Side-chain swaps in a nanobody against Cas2

An arginine on a target loop, met by four polar binder side chains, marks an otherwise helical site where hydrophobic residues lie among mostly positive charges. The target is the CRISPR-associated endoribonuclease Cas2 from Thermoprotei, and the binder is a nanobody. All structures and outcomes here are computed predictions, untested by experiment.

Target sequence: MYLVIYDISDDPLRTKVAAFLKSKGLTRIQYSAFVGKLTSSQLRDVVAGVKLLTRGRDSERLNVQVFPITESQYEQRTVIGKTYGEEDVVVT

Starting nanobody: QVQLQESGGGLVQAGGSLRLSCAASGSSSSFPIMGWYRQAPGKQRELVAAIASDGFANYANSVKGRFTISRDNAANTVYLQMNSLKPEDTAVYYCNVDVFINLLTSYDYWGQGTQVTVSS

Here is the predicted structure of the unmutated complex.
């Protein structure tokens, strides 16, 4: 499975990236963090879509990171506080 | 190595249409991103449209609603349908493909460019 985290200063772009990751079957776990199971082909599609959305923005504060994680590592995570929902995407 | 074969450029009247094609071939069998950029004289090269192998597409704001990008994954070919052309669309249009070596490393390949001229 994969963890996708990002730091994007442009509000419209940040909203587009979140919507895109959700459309690829990833689950939001924080404001700017998504997780999910992806095949190698699906992971390439995710990376391609993020590259398409972020091209030409070299002067902006923009970072996207993708981490391979095991399902066991994810299940063993410690959670403190409340989980963010889809409504947080709309409020940006 | 990747070879790009572009076609479809030319001279057209304002309000007219053109369809650009670009076929990719070579040692790579996967082209995750295919697209079109353009460069007018004295200006920077700009994205026109790009499309991923799953059909996800992104367009420059200046062409939304007028241009449509599509691809044929079996033929490794990308198309740009350009409708309602304006004089400001006049530029050299470049085919671009992105080939992933791995998720951290990719190479961009560029076509030779095809001239599109829109007369008023």
């Amino acid at each position: 499975m994969y963890l996708v985290i990002y730091d994007i200063s442009d509000d419209p772009l940040r909203t587009k990236v979140a919507a895109f990751l959700k459309s690829k079957g990833l689950t939001r776990i924080q404001y700017s963090a998504f997780v999910g199971k992806l095949t190698s082909s699906q992971l390439r599609d995710v990376v391609a879509g993020v590259k398409l959305l972020t091209r030409g923005r070299d002067s902006e504060r923009l970072n996207v990171q993708v981490f391979p994680i095991t399902e066991s590592q994810y299940e063993q995570r410690t959670v403190i506080g409340k989980t963010y929902g889809e409504e947080d995407v709309v409020v940006t | 190595q990747v070879q790009l074969q572009e076609s479809g450029g030319g001279l057209v009247q304002a309000g007219g249409s053109l369809r650009l094609s670009c076929a990719a071939s070579g040692s790579s069998s996967s082209f995750p991103i295919m697209g079109w950029y353009r460069q007018a004289p004295g200006k920077q090269r700009e994205l026109v449209a790009a499309i991923a192998s799953d059909g996800f597409a992104n367009y420059a704001n200046s062409v939304k609603g007028r241009f449509t990008i599509s691809r044929d994954n079996a033929a490794n070919t990308v198309y740009l349908q350009m409708n309602s052309l304006k004089p400001e669309d006049t530029a050299v249009y470049y085919c671009n493909v992105d080939v992933f070596i791995n998720l951290l490393t990719s190479y961009d390949y560029w076509g030779q460019g095809t001239q599109v001229t829109v007369s008023s």

Numbering runs sequentially along each chain, not by an antibody scheme. Target residues are labelled Cas2; all others are the binder's. The parent sequence is the best design so far.

1. I33W, in CDR1, is predicted to destabilize binding. I33 rests against Cas2 A48, K51 and L52, whereas the tryptophan design finds no reliable pose. The double ring is probably too bulky to sit against this helix.

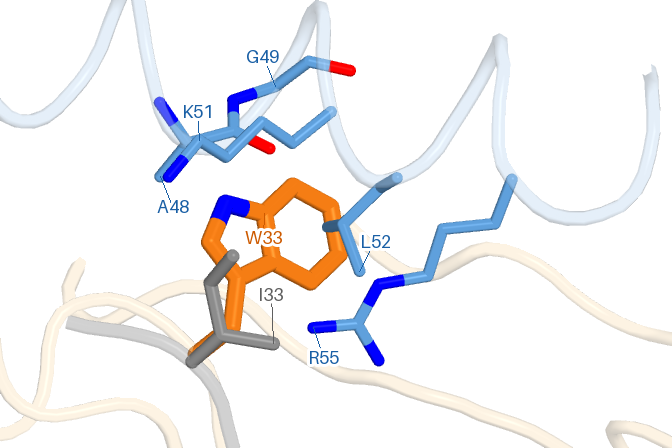
I33W laid onto the parent's pose by Cas2 A48, K51 and L52, with the old side chain gray, the new orange and target residues blue. Dashes in these pictures mark polar contacts in a single prediction; the text follows the consensus of the predictions, so the two can differ.

2. For S30D in CDR1 with D98E in CDR3, the computed call is favorable. S30 has no lasting contact, but D30 forms a salt bridge with Cas2 R44, against which P32 now settles. E98 keeps the aspartate's bridges to Cas2 K51 and R55. The added charge pair may explain the gain, though neither swap is isolated. Both carry forward.

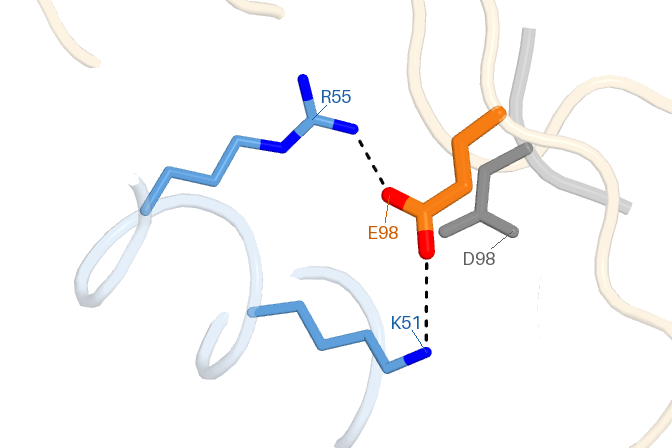
D98E beside Cas2 K51 and R55.

3. D30K is expected to be detrimental to binding relative to the parent sequence. The bridge to Cas2 R44 gives way to two neighboring positive charges, which presumably repel.

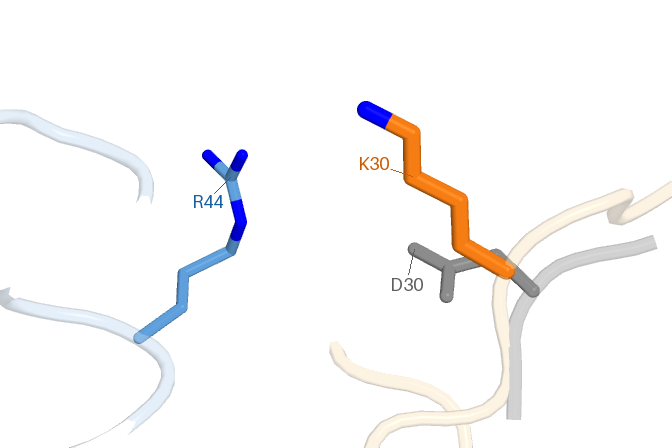
D30K beside Cas2 R44.

4. The modelled verdict on D54G, in CDR2, is destabilizing for binding. D54 pairs with Cas2 K24 while lying against the like-charged Cas2 D45; with glycine, the pose is uncertain. The bridge may outweigh the repulsion, or glycine may loosen the loop.

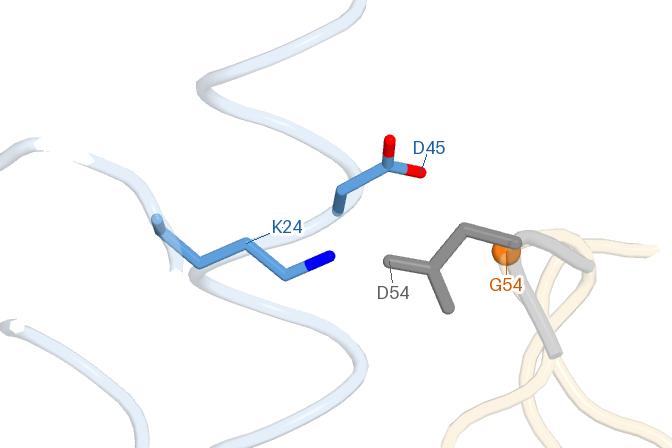
D54G near Cas2 K24 and D45.

5. For S106Y, in CDR3, the prediction is strongly unfavorable. Serine hydrogen-bonds to Cas2 K51, and the tyrosine design cannot be placed reliably. Tyrosine also has a hydroxyl, but its ring probably holds it too far out and crowds the neighbors.

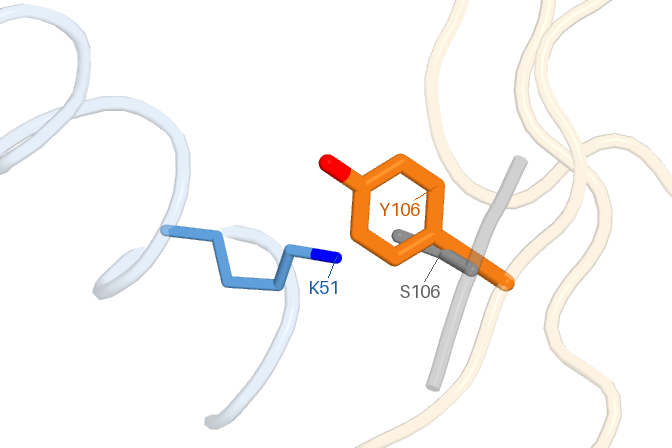
S106Y beside Cas2 K51.

6. I33V with L103Q, in CDR3, is expected to be highly detrimental to binding. In the parent sequence, I33 touches Cas2 A48, and L103 covers Cas2 L43, R44 and V47. No dependable pose remains. Shortening one side chain and making the other polar plausibly erodes hydrophobic contact, in unknown shares.

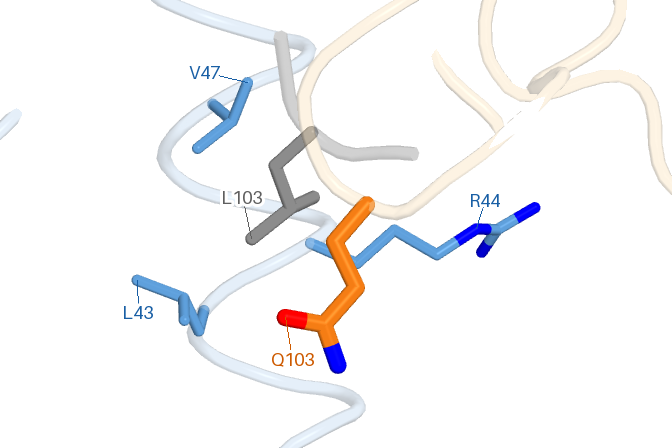
L103Q laid onto the parent's pose by Cas2 L43, R44 and V47.

7. D30Y with F100G, in CDR3, is computed to destabilize binding. The swaps remove both the charge paired with Cas2 R44 and a ring spanning Cas2 R44, V47, A48 and K51. Either loss could matter, and the new arrangement is too uncertain to interpret.

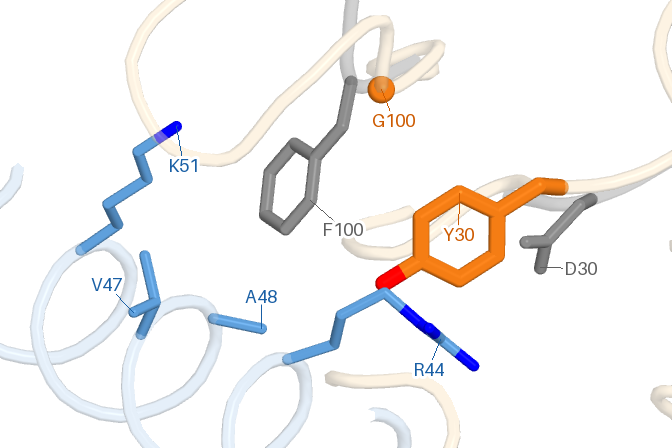
F100G and D30Y with Cas2 R44, V47, A48 and K51.

8. For F56V in CDR2 with F100L, the modelled call is strongly unfavorable. F56 lies across Cas2 F20, G49, L52 and L53, while F100 covers the patch around Cas2 V47. No convincing complex emerges. Both replacements are hydrophobic, so ring size or shape probably matters at one position or both.

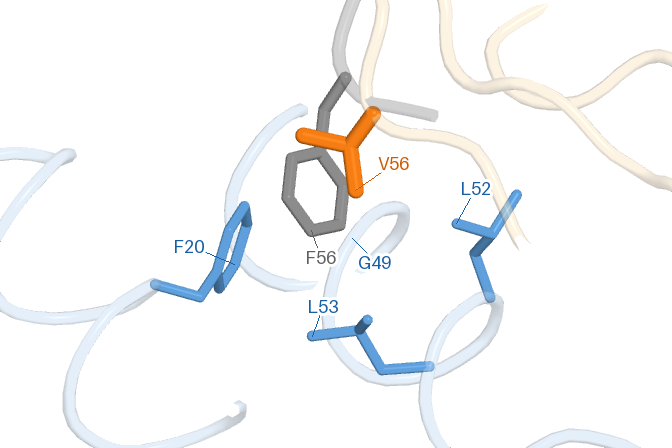
F56V with Cas2 F20, G49, L52 and L53.

9. L103F is predicted to be detrimental to binding. Leucine reaches Cas2 L43, R44 and V47, but phenylalanine keeps only the first. A branched side chain seems to fit this surface better than a flat ring.

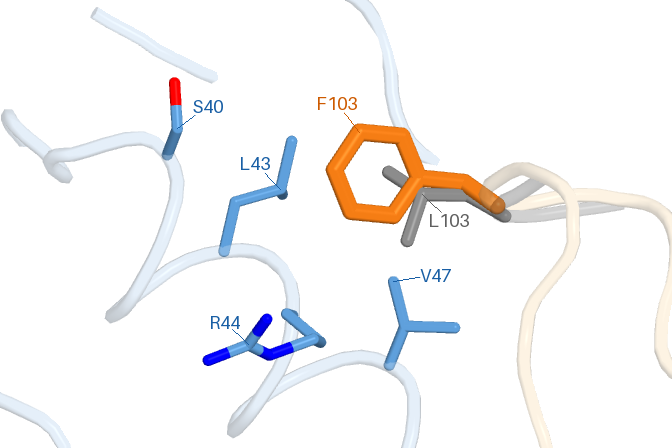
L103F near Cas2 L43, R44 and V47.

10. The computed verdict on A52T, in CDR2, is stabilizing for binding. Alanine only grazes Cas2 A48 and L52, whereas threonine sits against Cas2 A48. Its modest extra bulk probably fills a gap beside that small residue. The swap joins the parent sequence.

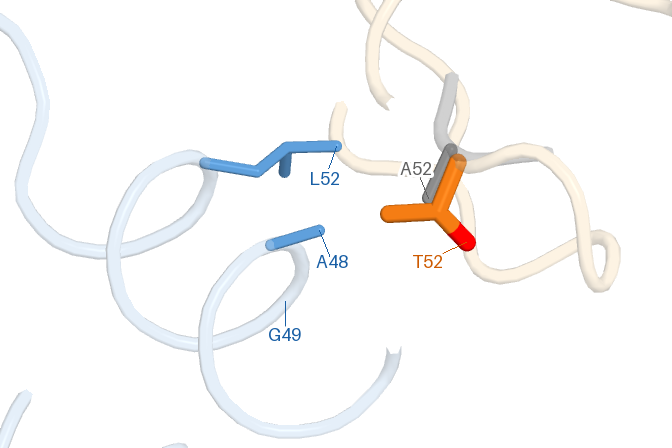
A52T beside Cas2 A48, G49 and L52.

11. For I33D with L104D, in CDR3, the prediction is strongly unfavorable. I33 now touches Cas2 A48 and R55; D33 instead meets Cas2 A48 and L52. F56 loses Cas2 L52, and E98 loses its bridge to Cas2 R55. Placing a charge against nonpolar residues is probably costly. Position 104 has no stable contact either way, but could contribute through loop shape.

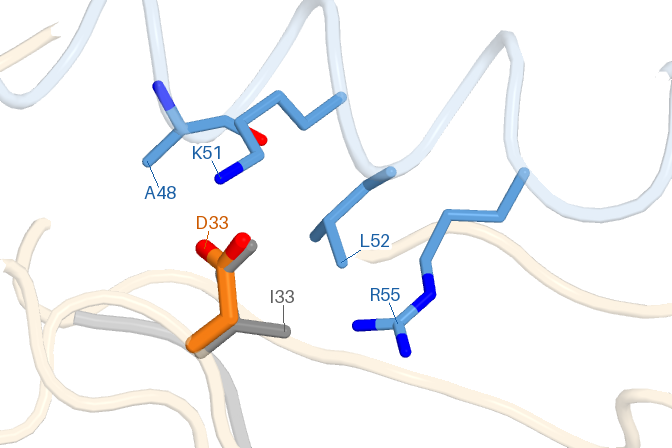
I33D with Cas2 A48, K51, L52 and R55.

12. N96D, in CDR3, is expected to be neutral for binding. A hydrogen bond to Cas2 R55 becomes a salt bridge, while I33 loses touch with that arginine. With E98 and D108 already paired to it, a third acid may add little. The parent sequence stands.

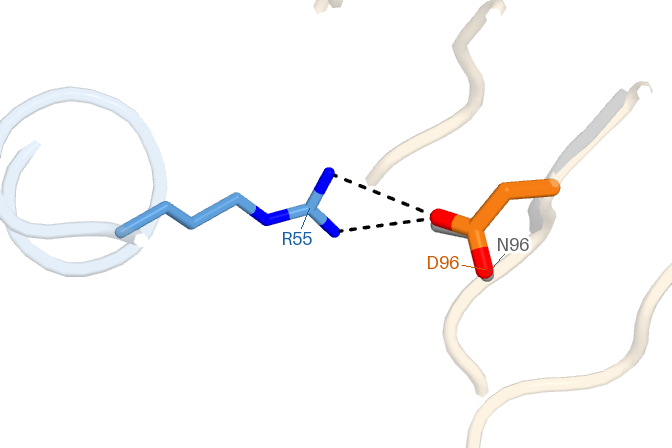
N96D beside Cas2 R55.

13. N58H in CDR2 with F100Y is modelled as destabilizing for binding. Histidine preserves the asparagine's contact with Cas2 L52, but tyrosine keeps only Cas2 R44, giving up Cas2 V47, A48 and K51. I33 shifts from Cas2 R55 to Cas2 L52, which F56 no longer touches, and N96 loses its hydrogen bond. The added hydroxyl may displace the ring, although histidine could share the blame.

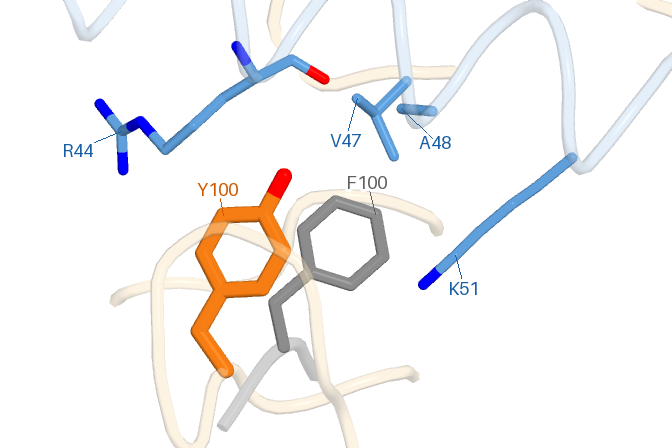
F100Y with Cas2 R44, V47, A48 and K51.

14. For N58D, the computed call is favorable. Asparagine leans on Cas2 L52; aspartate instead touches Cas2 L53 and forms a salt bridge with Cas2 K16. I33 trades Cas2 R55 for Cas2 L52, and F100 loses Cas2 V47. An acid probably suits this spot because Cas2 K16 also faces the binder's positive K64. The swap carries forward.

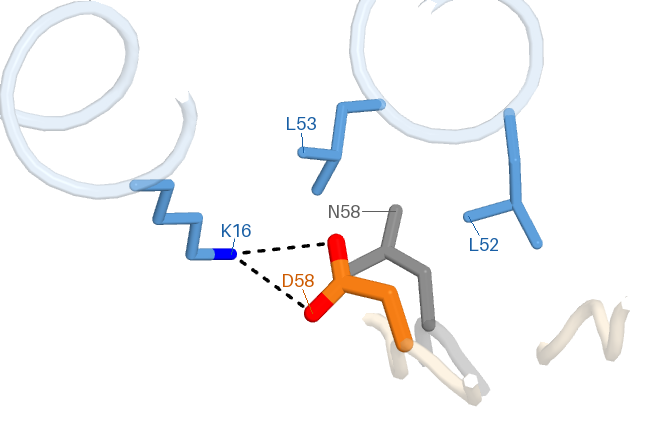
N58D with Cas2 K16, L52 and L53.

15. T105I, in CDR3, is predicted to be neutral relative to the parent sequence. Threonine just brushes Cas2 K51, and isoleucine finds no consistent partner. D58 gains contact with Cas2 L52 as I33 loses it, and S106 gains a hydrogen bond to Cas2 K51. These shifts bring no clear advantage, and the swap is dropped.

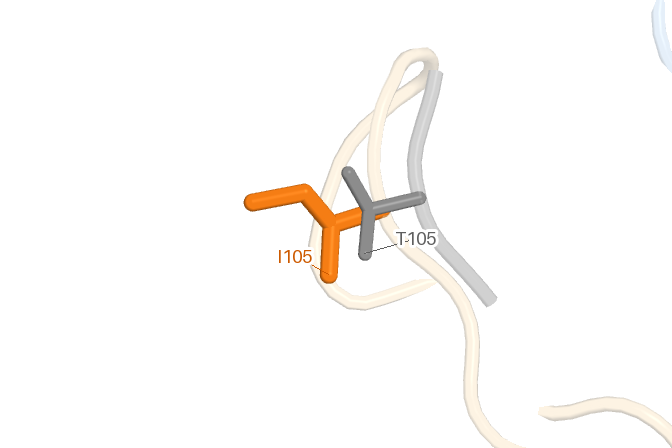
T105I, with no target residue close enough to draw.

16. The modelled verdict on S28V in CDR1 with T105I is neutral for binding. S28, V28 and I105 make no persistent target contact, so the added hydrophobic surface probably goes unused. F100 regains Cas2 V47, without evident benefit. Neither swap is kept.

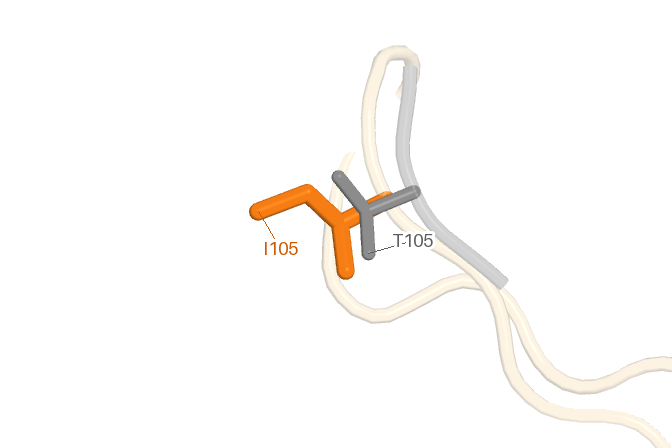
T105I in the double swap, with no target residue near enough to show.

The best overall is design 14, which carries S30D, A52T, N58D and D98E. Its interface is modelled with confidence, and it is predicted to bind far better than the starting nanobody.

Final sequence: QVQLQESGGGLVQAGGSLRLSCAASGSSSDFPIMGWYRQAPGKQRELVAAITSDGFADYANSVKGRFTISRDNAANTVYLQMNSLKPEDTAVYYCNVEVFINLLTSYDYWGQGTQVTVSS

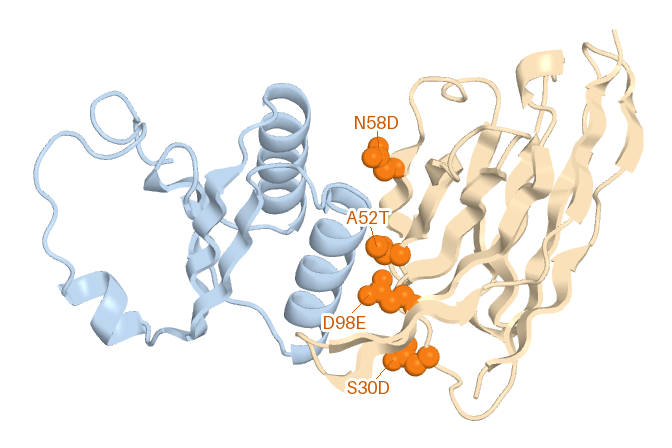
The final complex, with Cas2 pale blue, the nanobody pale orange and side chains that differ from the start as orange spheres.

The predictions favor a binder that meets this target's positive charges with acids: D30 at Cas2 R44, D54 at Cas2 K24, D58 at Cas2 K16, and E98 at Cas2 K51 and R55. The loop arginine, Cas2 R55, also engages Y37, N96 and D108, and another acid at 96 brings no clear gain.

Between the charges, they favor closely fitted side chains: isoleucine at 33, threonine at 52, phenylalanines at 56 and 100, and leucine at 103, with a small hydrogen-bonding serine at 106. The case for the phenylalanines rests on their contacts and on paired swaps alone.

They argue against large rings at 33, 103 or 106, lysine at 30 and glycine at 54. Paired swaps also caution against shrinking the hydrophobic contact residues or making them polar. Extra hydrophobic surface at 28 and 105, away from the target, offers no predicted benefit.